Interface edits in a nanobody designed against a LytTR family regulator

The target is a LytTR family transcriptional regulator from Absicoccus porci, with the sequence: MKVVYEQVHEMEEESAYIRAVEKTSTIQSAIDLLKSGDGVIWCRHQNKIIRIPMHQIYYVESVDKHTYVYLMNTWYETKHRLYELENVLDPLFARCSKAMIINLRKVKQVQYEMGGRMRAELFNGEEVIISRSYVKEIKRRLDL

The starting binder, a nanobody numbered sequentially rather than by an antibody scheme, is: EVQLVESGGGLVQAGGSLRLSCVASGIILKNRKMAWYRQPPGNERDWVATIRLSGTRYADSVKGRFTVSRDNAKNTLYLQMNSLEPEDTATYYCWDYLYKIWGQGTLVTVSS

Structure prediction before any mutation:
Amino acid sequence: MKVVYEQVHEMEEESAYIRAVEKTSTIQSAIDLLKSGDGVIWCRHQNKIIRIPMHQIYYVESVDKHTYVYLMNTWYETKHRLYELENVLDPLFARCSKAMIINLRKVKQVQYEMGGRMRAELFNGEEVIISRSYVKEIKRRLDL
Amino acid sequence: EVQLVESGGGLVQAGGSLRLSCVASGIILKNRKMAWYRQPPGNERDWVATIRLSGTRYADSVKGRFTVSRDNAKNTLYLQMNSLEPEDTATYYCWDYLYKIWGQGTLVTVSS
């Protein structure tokens, strides 16, 4: 199948158009993946409940019983627990510690640390730690 | 090993000011995501402020009265607290997001 990518202006509505003789299981899986990119996480900000698109999320972190959803340069609190979010977030999110879920799309580079940990730099310049017990799976997901 | 040590707490009259310090060792604070939290007596720990590369945010209860800053040469995070109120009475902690480390805390008591 021929695939063409065209970048559109950020104000334009994004779309996908698939032409095929039949809808194979591969094509259905691609459709499902594209639709899952519309997922949202409900968060709180200044007495408002707001929708946060999953594709804008860099990582989710639990600190002292509060769960925070981090974007490029801001963040919001959610009432969801990390284990609940593991079931809702799309497949390119991965648990990287007891207290954090990372969006693997946002990983710019990784660096090994002593003690079997990895330090990940994200595209917004922030860093996070991938705990020892999560390193093997994250390496596999990043094809390292 | 990474260690955070807070200081500068004490007893202060309502309307007064205090400056808290958090001295870090084993890490470099420049450009690092850090936070201040506080724990009022008998209550859970509350978020106060976070400093990131992109800027600083404050809890609504302290906005306009508290200011976070850092001195890279001294590897120290500061919390300037102005217009203190009795409800600001708490043990104040600094927090390192990268390694998930709390300091030992410094007590601030605001009397009316």
């Amino acid at each position: 199948m021929k695939v063409v990518y065209e970048q559109v202006h950020e104000m334009e509505e994004e779309s996908a158009y698939i032409r095929a003789v039949e809808k194979t299981s591969t094509i259905q899986s691609a459709i499902d993946l594209l639709k899952s990119g519309d997922g949202v996480i409900w968060c709180r900000h200044q007495n408002k409940i707001i929708r946060i698109p999953m594709h804008q999320i860099y990582y989710v972190e639990s600190v002292d019983k509060h769960t925070y959803v981090y974007l490029m340069n801001t963040w919001y609190e959610t009432k969801h627990r990390l284990y609940e979010l593991e079931n809702v977030l799309d497949p390119l999110f991965a648990r990287c510690s007891k207290a954090m879920i990372i969006n693997l799309r946002k990983v710019k580079q990784v660096q090994y640390e002593m003690g079997g940990r990895m330090r990940a730099e994200l595209f917004n310049g922030e860093e996070v730690i991938i705990s020892r017990s999560y390193v093997k799976e994250i390496k596999r997901r990043l094809d390292l | 090993e990474v260690q955070l040590v807070e200081s500068g707490g004490g007893l202060v009259q309502a309307g007064g000011s205090l400056r808290l310090s958090c001295v870090a060792s084993g890490i470099i604070l420049k450009n690092r995501k850090m936070a201040w939290y506080r724990q009022p007596p008998g209550n859970e720990r509350d978020w106060v402020a976070t400093i990131r590369l992109s800027g600083t945010r404050y809890a609504d209860s302290v906005k306009g009265r508290f200011t976070v800053s850092r001195d890279n040469a001294k590897n120290t995070l500061y919390l300037q607290m102005n217009s203190l109120e009795p409800e600001d009475t708490a043990t104040y902690y600094c927090w390192d997001y990268l390694y998930k480390i709390w300091g030992q805390g410094t007590l601030v008591t605001v009397s009316s």

All structures and outcomes described here are computed predictions, and none is a laboratory measurement.

Step 1 changes binder lysine 33 to histidine, arginine 57 to tryptophan and lysine 100 to serine. Compared with the template (the best design so far, initially the starting binder), this produces looser predicted binding. Both lysines form salt bridges with target Glu61, Lys33 also hydrogen bonds to target Tyr59 and Tyr70, and Arg57 bonds to target Thr74 and the Trp75 backbone. The variant cannot be placed reliably, and no single edit can be blamed.

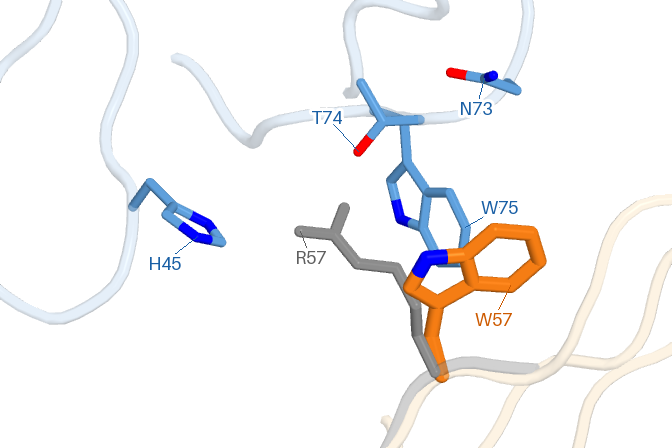
Arginine 57 to tryptophan, overlaid on the template pose near target Thr74 and Trp75, with the old side chain gray, the new one orange and target residues blue. Throughout, dashed lines are the polar contacts of just the one model drawn; the discussion ignores those that don't recur across predictions.

Step 2 sets leucine 98 to phenylalanine against the template, and the prediction is worse. Leu98, in the binder's CDR3 loop, rests on the target strand formed by Glu127, Val128 and Ile129. The phenylalanine variant has no dependable pose, so its contacts offer no explanation.

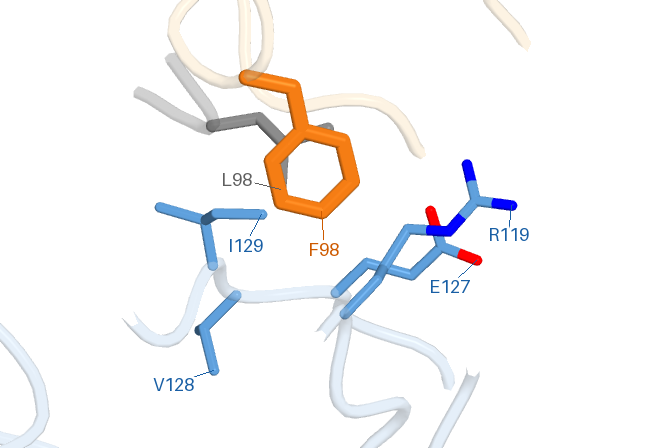
Leucine 98 to phenylalanine beside target Arg119, Glu127, Val128 and Ile129.

If arginine 52 to asparagine, arginine 57 to histidine and leucine 98 to tyrosine are tested together, as in step 3, they are expected to come out behind the template. Arg52, in CDR2, hydrogen bonds to the target backbone at Leu71, Met72 and Thr74, lies against Asn73 and Trp75, and pairs with Glu126. A short, neutral asparagine probably cannot do all this, although the variant's placement is uncertain and the other edits may contribute.

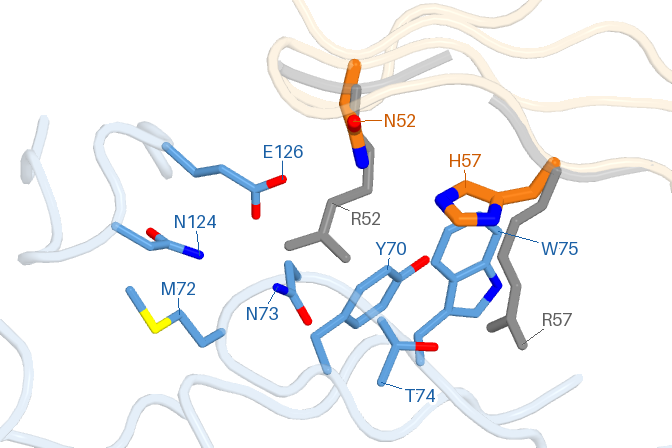
Arginine 52 to asparagine and arginine 57 to histidine, overlaid on the template pose near target Thr74, Trp75 and Glu126.

In step 4, arginine 52 to valine, leucine 53 to glutamate and leucine 98 to arginine produce weaker modelled binding than the template. No credible complex emerges. Valine cannot make the salt bridge of binder Arg52, and charges replace the leucines that touch target Gly125 and the Glu127 to Ile129 strand. Any of these changes could be costly.

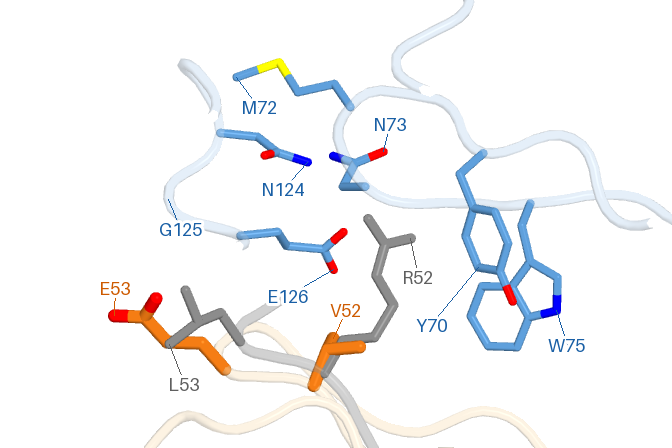
Arginine 52 to valine and leucine 53 to glutamate, overlaid on the template pose near target Trp75, Gly125 and Glu126.

For step 5, tyrosine 99 to threonine versus the template, the computed result is worse. Tyr99, in CDR3, hydrogen bonds to target Glu113 and lies against Arg117 and Ile129. Threonine keeps a hydroxyl but probably lacks the reach, an inference that the poorly defined variant complex cannot confirm.

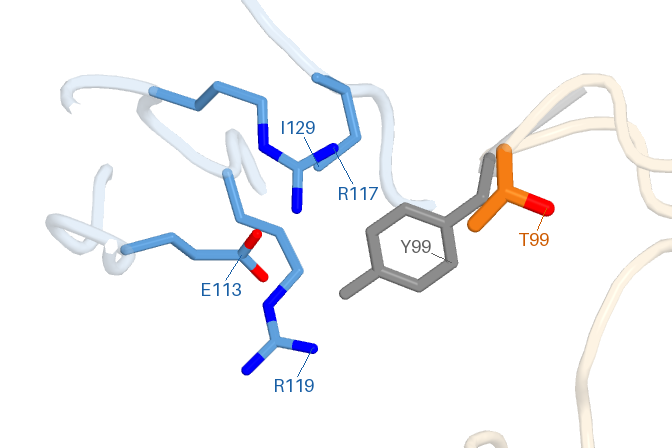
Tyrosine 99 to threonine, overlaid on the template pose near target Glu113, Arg117 and Ile129.

Serine 54 to proline, tested in step 6, is expected to come out far ahead of the template. Ser54, in CDR2, touches target Asn73 and bonds to its backbone, whereas proline makes no lasting contact. Elsewhere, binder Arg52 gains packing against target Glu126, binder Leu53 leaves target Gly125, and binder Arg32 no longer sits near the like charge of target Arg119. The benefit may therefore be indirect, with proline's restricted backbone adjusting the loop. This variant becomes the template.

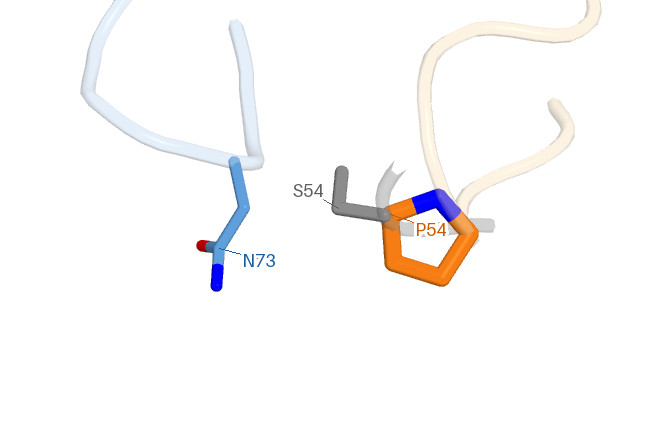
Serine 54 to proline beside target Asn73.

Step 7 applies leucine 98 to phenylalanine to the new template and produces much looser predicted binding. Leucine's packing on target Glu127, Val128 and Ile129 again gives way to an uncertain pose, so binder Pro54 does not make this edit acceptable.

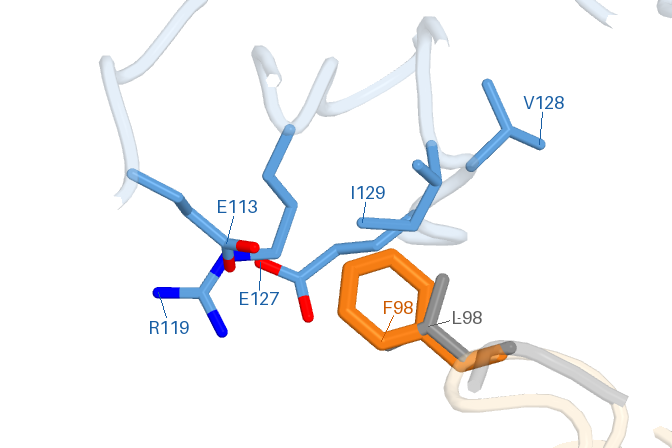
Leucine 98 to phenylalanine, overlaid on the template pose near target Arg119, Glu127 and Ile129.

Step 8 compares arginine 57 to methionine with the template, and the prediction is far worse. Methionine still lies against target Trp75 but loses the hydrogen bonds to Thr74 and the Trp75 backbone. A new contact between binder Pro54 and target Asn73 does not compensate. This single edit suggests that the position needs a hydrogen bond donor as well as a long side chain.

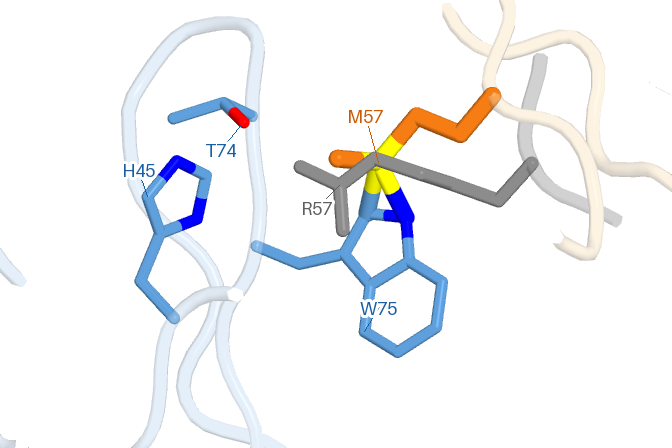
Arginine 57 to methionine beside target His45, Thr74 and Trp75.

If leucine 98 to proline is tested, as in step 9, it is predicted to fall far behind the template. The variant finds no convincing position on the target. Proline may both remove leucine's reach to the target strand at Glu127 to Ile129 and distort the CDR3 backbone.

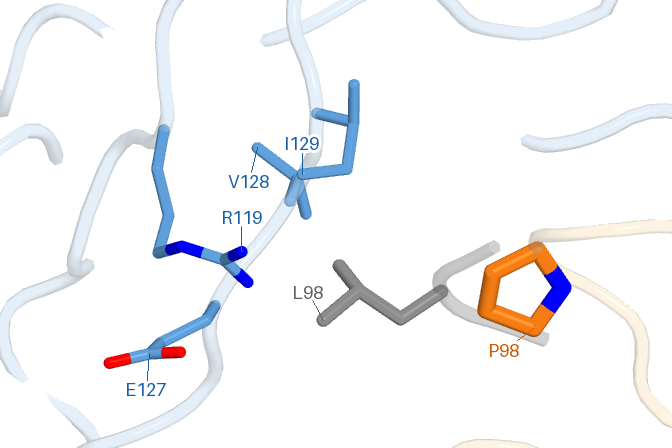
Leucine 98 to proline beside target Arg119, Glu127, Val128 and Ile129.

In step 10, glycine 55 to serine, arginine 57 to methionine and leucine 98 to phenylalanine produce much weaker computed binding than the template. Binder Gly55 only grazes target Trp75, and serine makes no stable contact. Binder Phe98 keeps leucine's strand contacts and adds target Arg119, but Met57 again lacks arginine's hydrogen bonds. The binder shifts, and its Thr50 loses target Trp75. Given step 8, methionine is a plausible contributor.

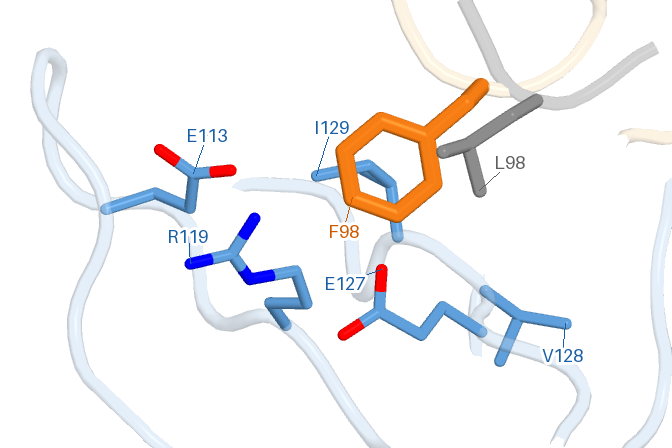
Leucine 98 to phenylalanine among target Glu113, Arg119, Glu127, Val128 and Ile129.

For step 11, arginine 57 to methionine, tyrosine 97 to serine and leucine 98 to phenylalanine versus the template, the modelled result is far worse. Two edits that are unfavorable alone accompany removal of the binder Tyr97 ring, which rests on target Val63. The new contacts cannot be assigned with confidence.

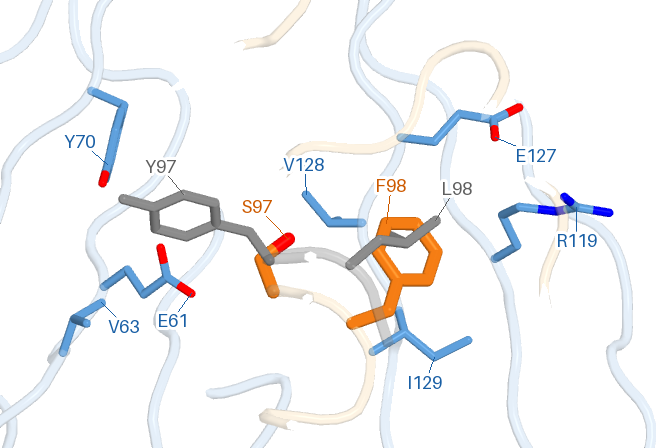
Leucine 98 to phenylalanine and tyrosine 97 to serine near target Glu61, Val63, Arg119 and Ile129.

Tested together in step 12, arginine 52 to glutamine, leucine 53 to alanine and tyrosine 99 to histidine are expected to trail the template by a wide margin. In the template, binder Arg52 and Leu53 both press on target Glu126, the arginine forming a salt bridge, while binder Tyr99 hydrogen bonds to target Glu113 and Arg119. Shortening all three may weaken two patches at once, but no reliable pose shows this.

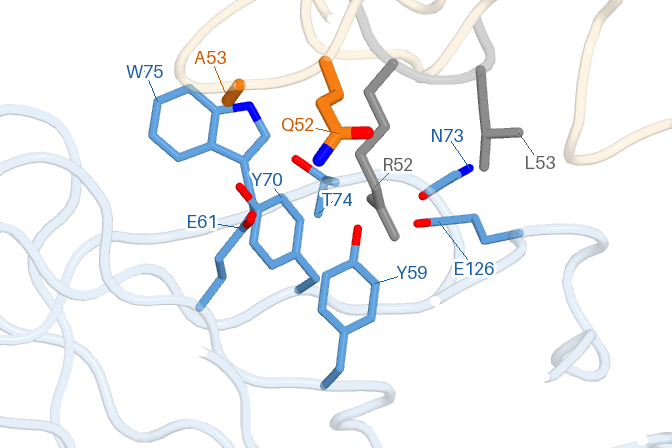
Arginine 52 to glutamine and leucine 53 to alanine near target Tyr70, Thr74, Trp75 and Glu126.

In step 13, proline 54 to serine, glycine 55 to serine and leucine 98 to phenylalanine produce tighter predicted binding than the template. The restored Ser54, like proline, has no persistent contact. Binder Ser55 now bonds to the backbone of target Asn73 and packs against Trp75, while binder Phe98 covers the target strand and reaches Arg119. This design differs from that of step 10 only in having Ser54 and Arg57, so the value of the shared edits appears to depend on their surroundings. All three edits enter the template, with no way to divide the credit.

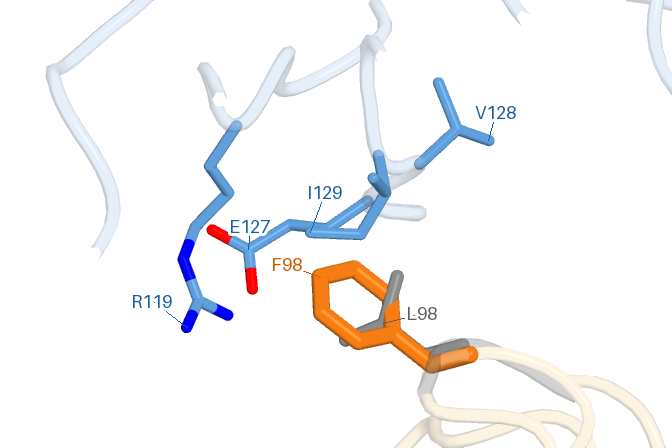
Leucine 98 to phenylalanine next to target Arg119, Glu127, Val128 and Ile129.

Step 14 sets tyrosine 97 to serine against this template, and the prediction is far worse. Tyrosine rests on target Val63, whereas serine only brushes Glu61. Hydrogen bonds from binder Tyr37 to target Asp64 and from binder Tyr99 to target Arg119 also disappear. Added packing by binder Lys33 and Trp95 apparently fails to offset these losses.

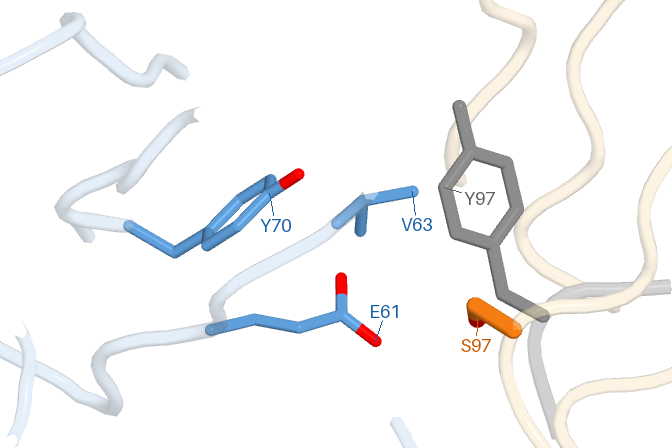
Tyrosine 97 to serine beside target Glu61, Val63 and Tyr70.

If arginine 57 to lysine, tyrosine 97 to serine and lysine 100 to aspartate are tested together, as in step 15, they are expected to come out ahead of the template. Binder Lys57 preserves arginine's contacts with target Thr74 and Trp75. Asp100 gives up the salt bridge to target Glu61, which now accepts a hydrogen bond from binder Ser97. Binder Trp95 settles against target Glu61 and Val63, although binder Lys33 and Tyr37 lose hydrogen bonds. Removing Lys100 may free the glutamate to engage serine, which could explain the contrast with step 14, but Lys57 may also contribute. All three edits are carried forward.

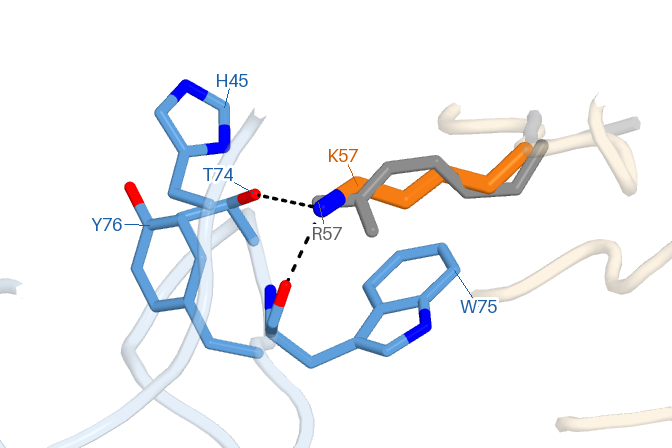
Arginine 57 to lysine beside target His45, Thr74, Trp75 and Tyr76.

In step 16, serine 55 to asparagine, tryptophan 95 to glutamate and tyrosine 99 to asparagine produce much looser modelled binding than the template. The original residues contact target Asn73 and Trp75, Glu61 and Val63, and Glu113 and Arg117, respectively. The variant has no trustworthy pose. Repulsion between binder Glu95 and target Glu61 is one possible cause among several.

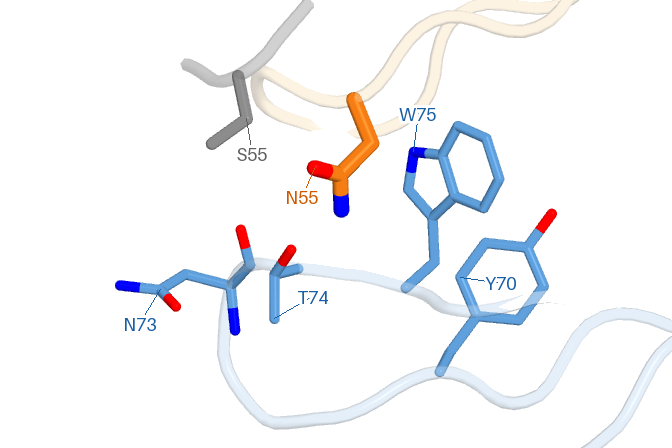
Serine 55 to asparagine beside target Tyr70, Asn73, Thr74 and Trp75.

For step 17, serine 97 to glycine, phenylalanine 98 to isoleucine and tyrosine 99 to glutamate versus the template, the computed result is far worse. Glycine loses the hydrogen bond to target Glu61, and isoleucine retains only target Ile129 among phenylalanine's partners. Glutamate trades tyrosine's bond to target Glu113 for salt bridges with Arg117 and Arg119. The new charge pairs seem insufficient to replace the lost packing and hydrogen bonds.

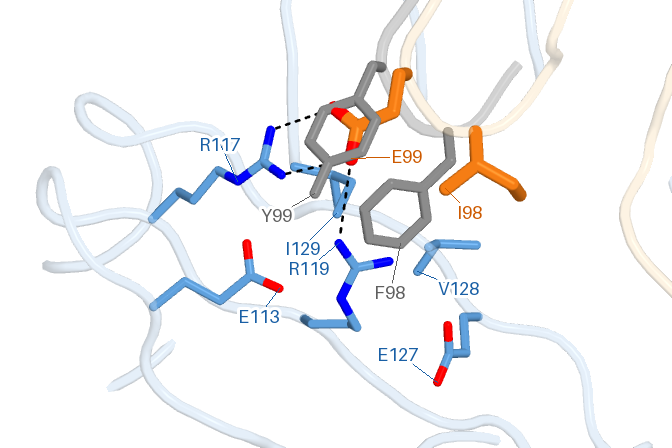
Phenylalanine 98 to isoleucine and tyrosine 99 to glutamate near target Glu113, Arg117, Arg119 and Ile129.

Phenylalanine 98 to histidine, tested in step 18, is predicted to come out far behind the template. Histidine stays on target Glu127, Val128 and Ile129 and adds a hydrogen bond to the Glu127 backbone, but loses Arg119. Binder Leu53 and Tyr99 gain contacts with target Asn124 and Ile129, respectively. In this setting, a larger nonpolar ring appears to be worth more than these additions.

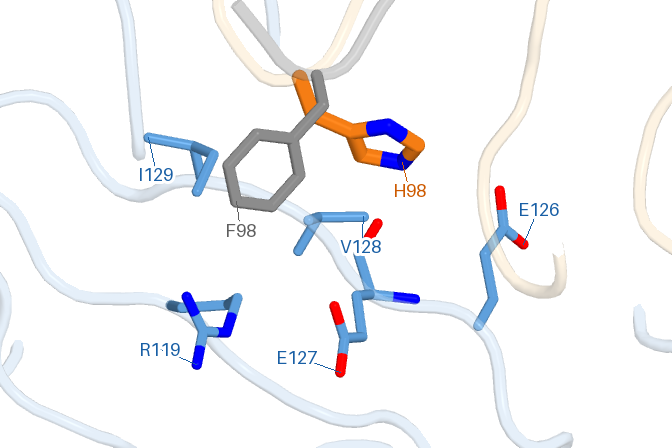
Phenylalanine 98 to histidine beside target Arg119, Glu127, Val128 and Ile129.

The best design overall comes from step 15. It has a confidently modelled interface and is predicted to bind far better than the starting binder, from which it differs by Ser55, Lys57, Ser97, Phe98 and Asp100. Its sequence is: EVQLVESGGGLVQAGGSLRLSCVASGIILKNRKMAWYRQPPGNERDWVATIRLSSTKYADSVKGRFTVSRDNAKNTLYLQMNSLEPEDTATYYCWDSFYDIWGQGTLVTVSS

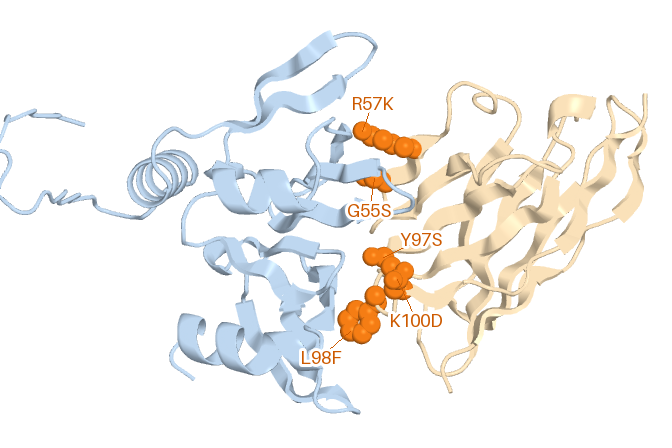
The final complex, with the target pale blue, the binder pale orange and side chains that differ from the start as orange spheres.

Around target Asn73 to Trp75, the predictions favor CDR2 side chains that combine packing with hydrogen bonds to the backbone. These are arginine or lysine at binder position 57, a small serine at 55, and arginine at 52, which also pairs with target Glu126. The evidence for positions 52 and 55 comes only from combined edits. Around target Glu61 and Val63, the favored arrangement is a salt bridge from binder Lys33, aromatic packing from Trp95 and a hydrogen bond from Ser97. Across target Glu113, Arg117, Arg119 and Glu127 to Ile129, the predictions favor tyrosine at binder position 99 and a nonpolar side chain at 98, either leucine or, in a suitable background, phenylalanine.

The predictions disfavor methionine at binder position 57, proline or histidine at 98, and threonine at 99. They also caution against transferring edits singly: Phe98 first succeeds together with Ser54 and Ser55, and Ser97 succeeds only alongside Lys57 and Asp100.